The target was a bacterial 8-oxo-dGTP diphosphatase: MIIPVVCALIVDDDGRVLAARRSLSMDLPGKWEFPGGKVELGETPEEALIREIKEELDLVVRVSATLPDYVHHYKEKSIKLIPFVCSVVSGKVSLKEHESWNWFNRNELQQLDWAEADIPILKEYLLIVT

The starting binder was a nanobody of 122 residues: EVQLVESGGGVVQPGGSLRLSCAASGFTVGDYLMYWYRQAAGIERELIASISGLGSIKYADSVKGRFTISRDNSENTMYLQMNSLRAEDTGLYYCVKITLIVGQVIVQSSVWGQGTLVTVSS

Predicted complex (target, then binder):
């Protein structure tokens, strides 16, 4: 079974991207990821993305572009990771579950200890951004 | 200068096949997100296939199982193999290079070829 999961590449005015570090209580503890979550019954992926970012970060975002999605296979399940490139409409980051967060430039992004599912998303983003 | 030139269109009977080519210059085709669009007369253009810089491929439901996107970096060319063609596949086919410009706003930038015409007629 393949579970649809959205994630956000939230970009600030300086071209930095928000990444969040998973807490020790989460699966893949201490790994960095693009924030997001599962698509719920009755939502489009974009609706799920906006809802999840509000819930997890207390931010209102606007979707500006999409990137190729990827299926990632875990031992007992697979996810289809659906990425959106976003900008902040309003709000100030307030973490609900993640351990920490920051805005990262291009070089810094490549040095993070990423959750494996997020790596192809990052690589696609870095190829398409001029 | 970035340029895209489509070729391979023509007239074909239903059930037939065509292979479209998108020759690229000014950039390496394998490094970028590339699209095939088609546009029938009087209808908005439709995204039908994509291939990313990492090789991730996606198809519109209307062509899935019949069309195959590919690329050849040594010839700097993207291809669309179209099999089991139908009348509704008639249209002008474009290849498109996609980039993002990131700053105070996020802008999707696209470069389009001039298109190659596919006509499926009985």
């Amino acid at each position: 079974m393949i579970i649809p999961v959205v994630c956000a590449l939230i970009v600030d005015d300086d071209g930095r991207v928000l990444a969040a570090r998973r807490s020790l209580s989460m699966d893949l503890p201490g790994k960095w990821e693009f924030p997001g979550g599962k698509v719920e019954l009755g939502e489009t992926p974009e609706e799920a993305l906006i809802r999840e970012i509000k819930e997890e970060l207390d931010l209102v975002v606007r979707v500006s572009a999409t990137l190729p999605d990827y299926v990632h296979h875990y031992k007992e399940k697979s996810i289809k990771l659906i990425p959106f490139v976003c900008s902040v409409v309003s709000g100030k980051v307030s973490l609900k579950e993640h351990e920490s967060w920051n805005w990262f430039n291009r070089n810094e992004l490549q040095q993070l200890d990423w959750a494996e599912a997020d790596i192809p998303i990052l690589k696609e983003y870095l190829l398409i951004v001029t | 200068e970035v340029q895209l030139v489509e070729s391979g269109g023509g007239v074909v009977q239903p059930g037939g096949s065509l292979r479209l080519s998108c020759a690229a210059s000014g950039f390496t085709v394998g490094d970028y997100l590339m699209y095939w669009y088609r546009q029938a007369a009087g209808i908005e253009r439709e995204l039908i296939a994509s291939i990313s810089g990492l090789g991730s491929i996606k198809y519109a439901d209307s062509v899935k199982g019949r069309f195959t996107i590919s690329r050849d970096n040594s010839e700097n060319t993207m291809y669309l193999q179209m099999n089991s063609l139908r009348a509704e596949d008639t249209g002008l086919y474009y290849c498109v290079k996609i980039t993002l410009i990131v700053g105070q706003v996020i802008v999707q930038s696209s470069v389009w070829g001039q298109g190659t015409l596919v006509t499926v007629s009985s």

The site combined the target's C-terminal helix and tail (Pro120 to Thr130), neighbouring strands bearing Val11, Ser64 and Val85, and loops around Asp13 and Pro68. The nanobody's CDR2 met the helix and the Pro68 loop, while its CDR3 laid Leu100 and Ile106 against largely hydrophobic surface. Numbering is sequential along each chain and follows no antibody scheme.

All structures and outcomes here were computed, and none was confirmed by experiment. Each mutant of the binder was built from and compared with the best design so far, called the reference.

The first mutation, Val102Pro, replaced a CDR3 side chain that rested on target Val11 and Val129. Predicted affinity stayed about level with the reference, which was kept. The proline contacted target Gly15 and Val129. Elsewhere, the backbone of binder Ile106 gained hydrogen bonds to target Ser64 and Ser87, while binder Ile98 and Thr99 lost their packing, so gains and losses may have cancelled.

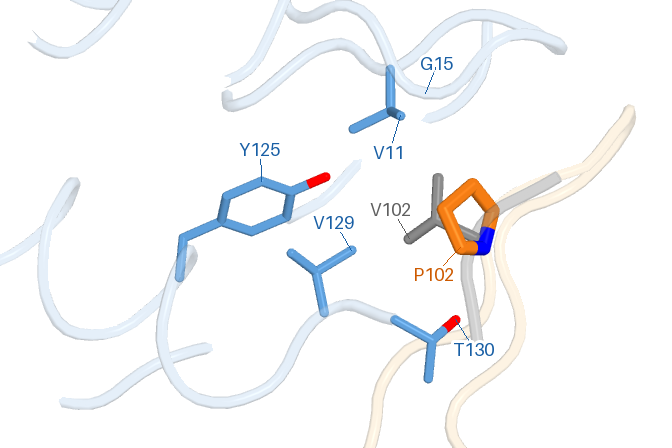
Val102Pro, with the old side chain in gray, the new one in orange, and target Val11, Gly15, Tyr125, Val129 and Thr130 in blue. Dashes in these pictures mark polar contacts in a single prediction; some don't hold up in repeat predictions, and the text doesn't count them.

The next mutant combined Gly53Ser, Ile101Asn, Gln104Pro and Gln108Glu. The original residues only grazed the target: Gly53 at its Glu124 and Leu127, and the others at its Thr130, Asp13 and Ala65, respectively. The modelled hold on the target became far looser. No reliable pose emerged, so there were no new contacts to read, and this mutant alone could not identify the mutation responsible.

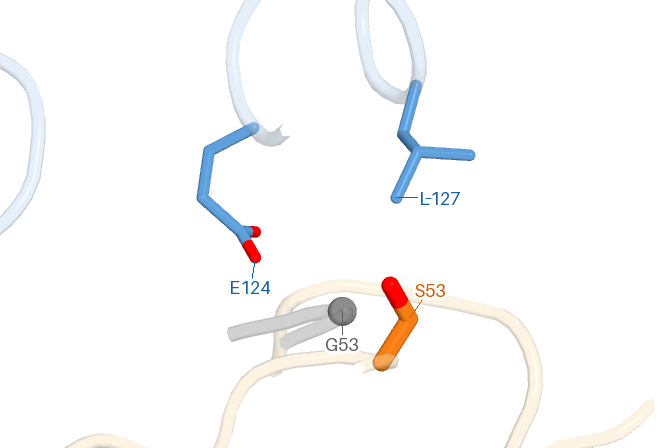
Gly53Ser beside target Glu124 and Leu127.

Asp31Asn, Tyr32Trp, Ser52Glu and Val102Gly were tried together. Binder Asp31 and Tyr32 had brushed target Leu127, Ser52 had touched target Pro68 and hydrogen-bonded to Glu124, and Val102 had lain on target Val11 and Val129. With these mutations in the sequence, expected affinity was far lower. The binder could not be placed with confidence. Repulsion between the new glutamate and target Glu124 was one possible cause among several.

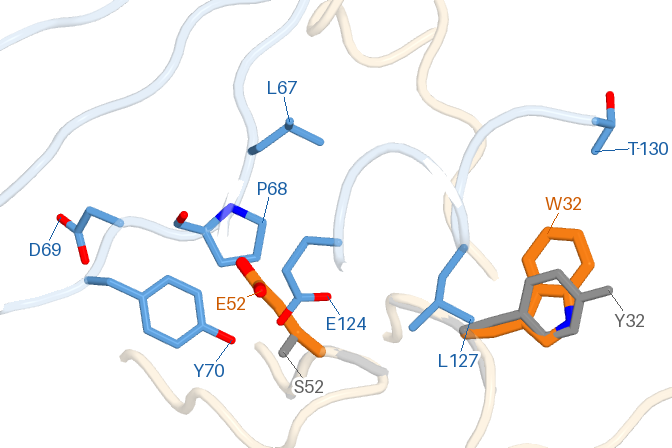
Tyr32Trp and Ser52Glu laid onto the reference pose, near target Pro68, Asp69, Tyr70, Glu124 and Leu127.

Gln108Leu changed a CDR3 residue in faint contact with target Ala65. Predicted affinity diminished relative to the reference. The pose became uncertain, an effect that such a marginal contact did not explain.

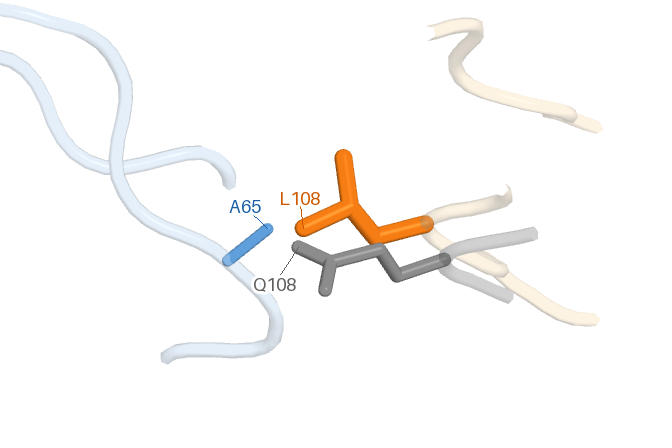
Gln108Leu next to target Ala65.

Another mutant carried Thr99Ser, Val102Thr, Gly103His and Gln104Pro, all in CDR3. Thr99 had leaned on target Thr130 and Val102 on target Val11 and Val129, while Gly103 had skimmed target Asp12 and Asp13, and Gln104 only the latter. The computed hold was tighter, and this mutant became the reference. Binder His103 now reached target Asp14 and Gly15, and both Thr102 and Leu100 picked up target Tyr125, although packing at target Ala65, Ile128 and Thr130 thinned. A larger contact surface or a stiffer loop could have helped, but the mutations shared the credit.

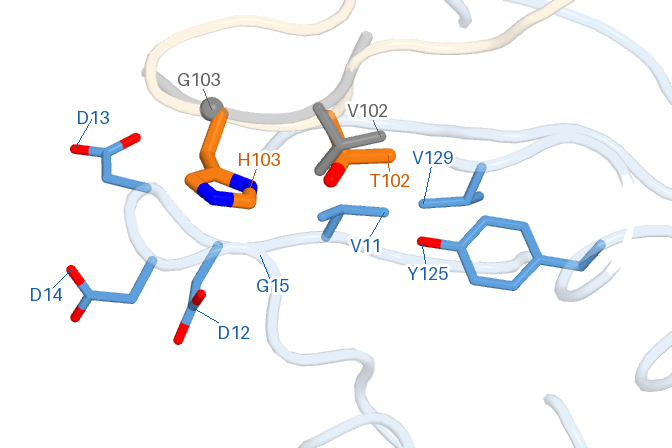
Val102Thr and Gly103His with target Val11 through Gly15, Tyr125 and Val129.

Thr102Val restored the original residue where threonine contacted target Val11, Tyr125 and Val129. With valine back, predicted affinity was essentially unchanged, and the reference kept Thr102. The similarly shaped valine touched the same residues, suggesting that the threonine hydroxyl had contributed little to the preceding gain.

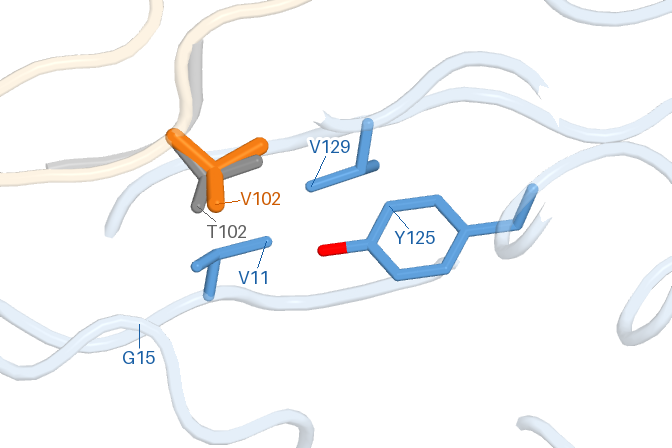
Thr102Val among target Val11, Gly15, Tyr125 and Val129.

Ser52Arg replaced the CDR2 serine that sat against target Pro68 and hydrogen-bonded to target Glu124. Computed affinity fell far below that of the reference, and no trustworthy pose remained. Arginine can pair with glutamate, but it probably could not fit where a short serine had reached its partner. Complementary charge is useful only when there is room for it.

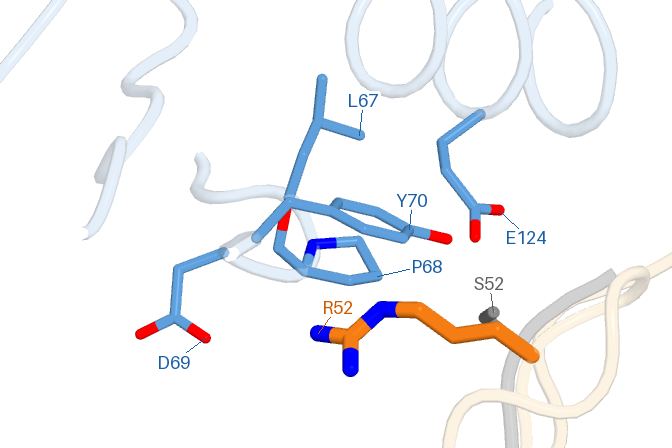
Ser52Arg superimposed on the reference pose, with target Leu67 through Tyr70 and Glu124.

Leu100Ala, His103Tyr, Pro104Asn and Gln108Trp came next. Binder Leu100 had nestled among target Val85, Tyr125, Ile128 and Val129, its backbone hydrogen-bonded to that of target Ile128 and Thr130. His103 had met target Asp14 and Gly15, while Pro104 and Gln108 lightly touched target Asp13 and Ala65, respectively. The predicted hold was much looser, with no dependable pose. Shortening the leucine plausibly left a hydrophobic hollow unfilled, though that mutation was not tested alone.

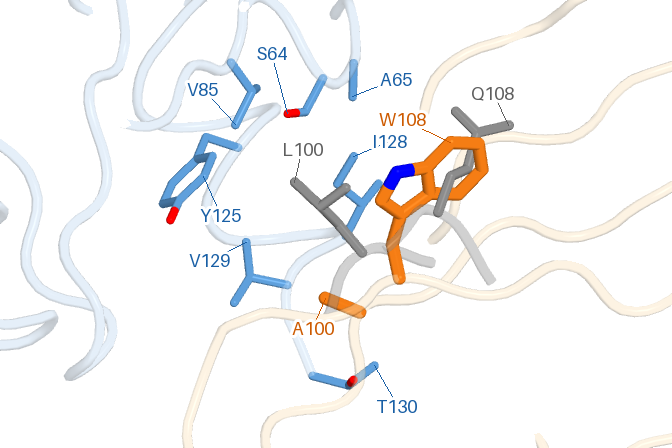
Leu100Ala and Gln108Trp laid onto the reference pose, near target Ala65, Val85, Tyr125, Ile128 and Val129.

Gly53Ser was then tried by itself, at the glycine that just reached target Glu124 and Leu127. Once serine was present, expected affinity was far lower, and the binder had no well-defined placement. Glycine may have allowed a close approach to the helix, or a backbone turn that other residues adopt poorly. This mutation could thus have accounted for the loss in the earlier combination containing it.

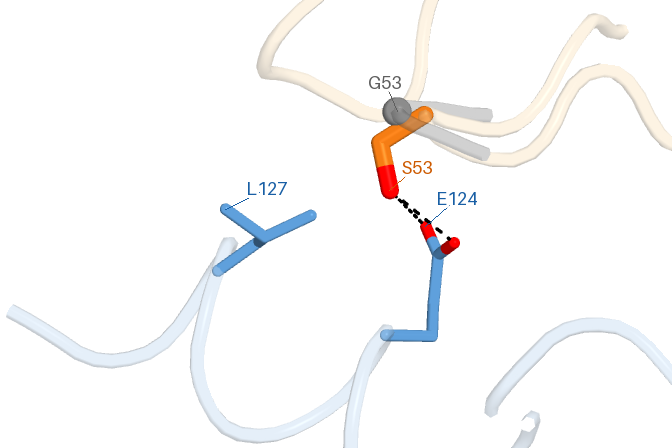
Gly53Ser with target Glu124 and Leu127.

Val105Pro altered a CDR3 residue that had no consistent contact with the target. Predicted affinity improved greatly, and the mutant became the reference. The proline itself only grazed target Arg62 and Ser87. However, binder Pro104 settled onto target Asp13, Tyr32 onto target Ile128, and the Ile106 backbone gained a hydrogen bond to target Ser64, while Thr102 and His103 gave up some packing. Because proline restricts the backbone, consecutive prolines may have held CDR3 in a shape suited to the site.

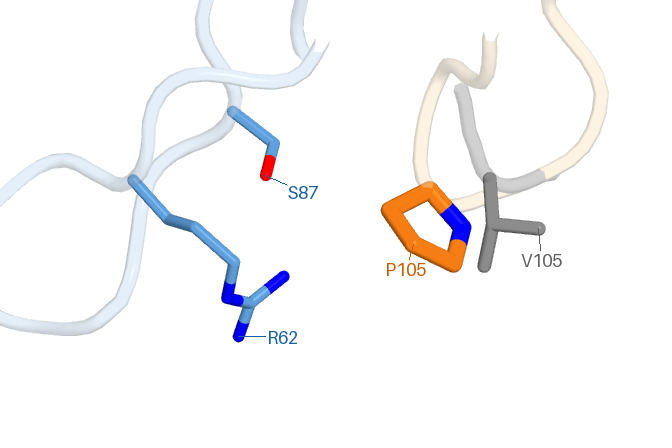
Val105Pro near target Arg62 and Ser87.

Pro104Gln returned the starting residue to the position now resting on target Asp13. The modelled hold became far looser, and the pose was unresolved. Glutamine had been compatible with the starting pose, where its neighbour was Val105, so a loop containing Pro105 may have depended especially on Pro104.

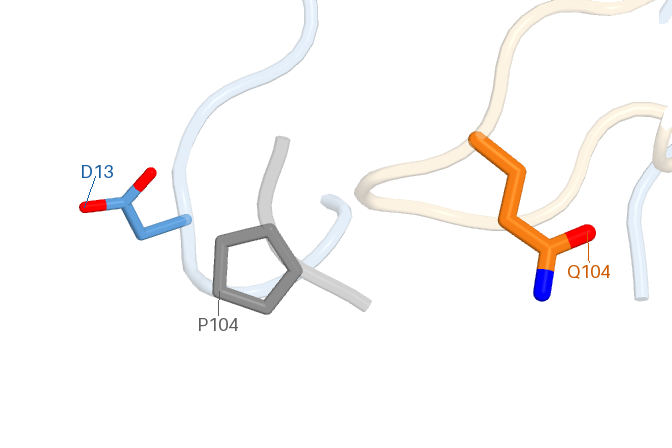
Pro104Gln overlaid on the reference pose beside target Asp13.

Pro104Glu put an acidic side chain at that same contact with target Asp13. With glutamate there, computed affinity was far lower. No credible pose was found. Like charges could have repelled, but the result with neutral glutamine suggested that losing the ring was enough.

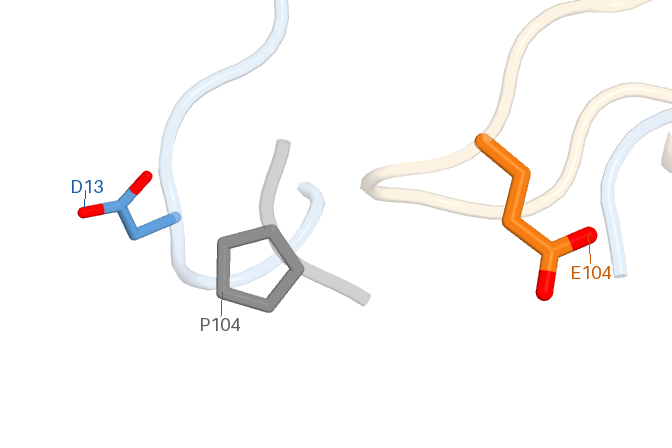
Pro104Glu placed on the reference pose next to target Asp13.

Pro104Lys exchanged the proline against target Asp13 for a positive charge. Predicted affinity dropped far below the reference, again without a reliable pose. Neutral, acidic and basic replacements had all fared alike, pointing to backbone shape as the likely requirement.

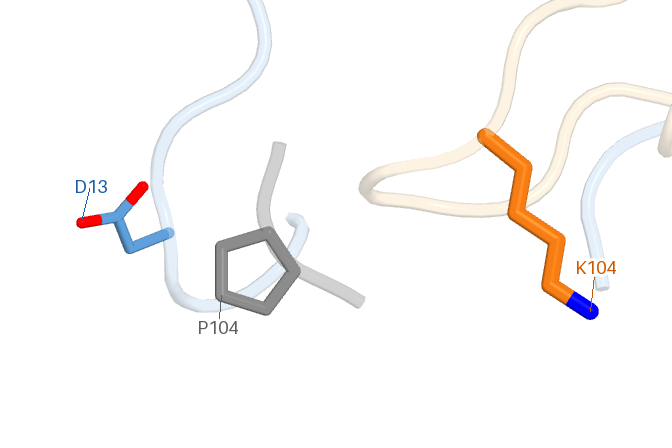
Pro104Lys laid onto the reference pose with target Asp13.

Asp31Asn, Gly53Ala, Leu54Lys and Pro104Glu formed the next mutant. Binder Asp31 had skimmed target Leu127 and Ile128, and Gly53 target Glu124 and Leu127. Leu54 had lain across target Lys123, Glu124 and Leu127, and Pro104 on target Asp13. The expected hold was much looser, and the binder's placement was uncertain. Since Pro104Glu alone had caused a large loss, the other mutations could not be judged.

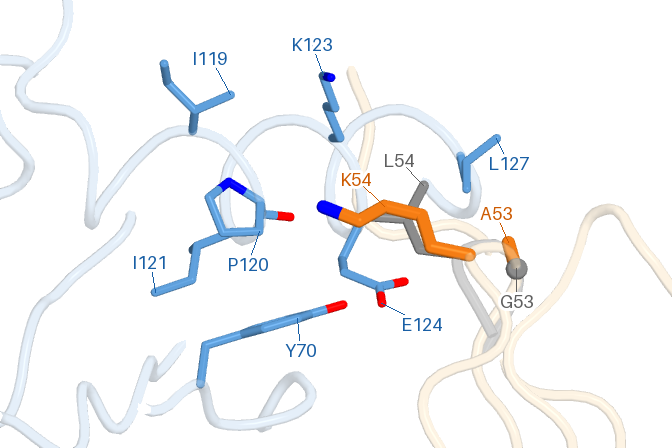
Leu54Lys and Gly53Ala overlaid on the reference pose, near target Tyr70, Pro120, Lys123, Glu124 and Leu127.

Pro105Glu replaced the proline at the edge of target Arg62 and Ser87. With this mutation, predicted affinity was far lower. There was no dependable pose to show a salt bridge with the arginine. Glutamate is less constrained than either valine or proline, and may have let the loop lose its shape.

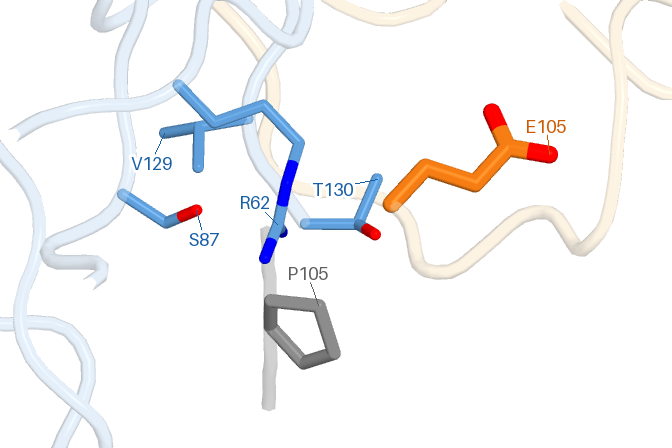
Pro105Glu superimposed on the reference pose, with target Arg62, Ser87, Val129 and Thr130.

Ser52Ala removed the hydroxyl that hydrogen-bonded to target Glu124. Computed affinity diminished sharply against the reference. A pose persisted, with the alanine on target Pro68 and the backbone of binder Gly53 and Leu54 bonding to target Glu124 instead. Those bonds apparently did not compensate, suggesting that this position needed the hydroxyl as well as small size.

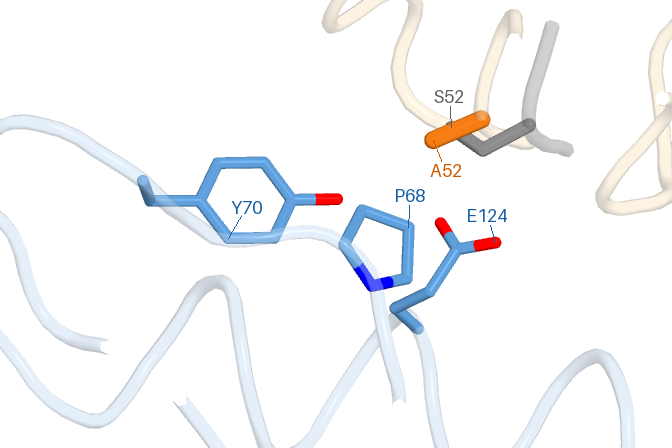
Ser52Ala among target Pro68, Tyr70 and Glu124.

Ile98Leu changed a residue at the base of CDR3 that lightly touched target Ile128. The predicted hold became far looser, and no pose could be trusted. The contacts did not explain this, although isoleucine's branching next to the backbone may have supported the strand leading into the loop.

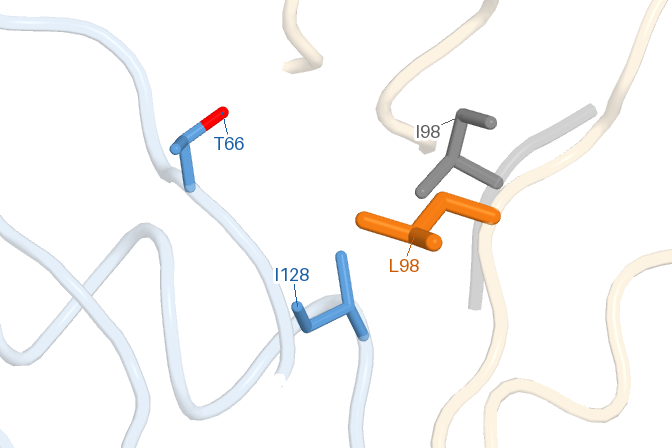
Ile98Leu beside target Thr66 and Ile128.

The best design overall carried Thr99Ser, Val102Thr, Gly103His, Gln104Pro and Val105Pro. It had a confidently modelled interface and was predicted to bind far better than the starting nanobody.

Its sequence was: EVQLVESGGGVVQPGGSLRLSCAASGFTVGDYLMYWYRQAAGIERELIASISGLGSIKYADSVKGRFTISRDNSENTMYLQMNSLRAEDTGLYYCVKISLITHPPIVQSSVWGQGTLVTVSS

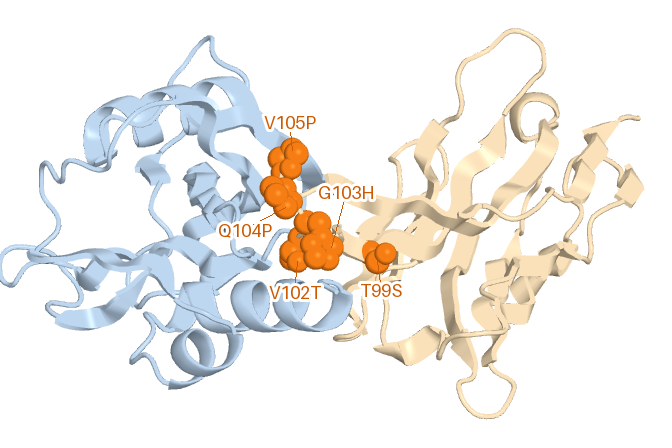
The whole final complex, with the target in pale blue, the binder in pale orange, and side chains that differ from the start as orange spheres.

The predictions favored a binder that covered the target's hydrophobic surface around Val11, Val85, Tyr125, Ile128 and Val129 with aliphatic side chains. Binder Leu100 and Ile106 did this while making backbone hydrogen bonds to the target's C-terminal end and Ser64, respectively. Around them, binder Tyr32 and Leu33 covered target Ile128, Leu54 lay along the helix, Ser56 met target Tyr70, and Lys58 formed a salt bridge with target Asp69. These roles were read from the modelled structure, without single mutants to test them.

Where single mutants were available, the predictions favored a small hydroxyl-bearing side chain at binder position 52 for target Glu124, glycine at 53, isoleucine over leucine at 98, glutamine over leucine at 108, and prolines at both 104 and 105. Position 102 tolerated valine, threonine or proline. The changes to avoid were enlarging binder Ser52 or Gly53, removing the Ser52 hydroxyl, and trading either proline for a flexible polar residue, even one whose charge complemented the nearby target surface.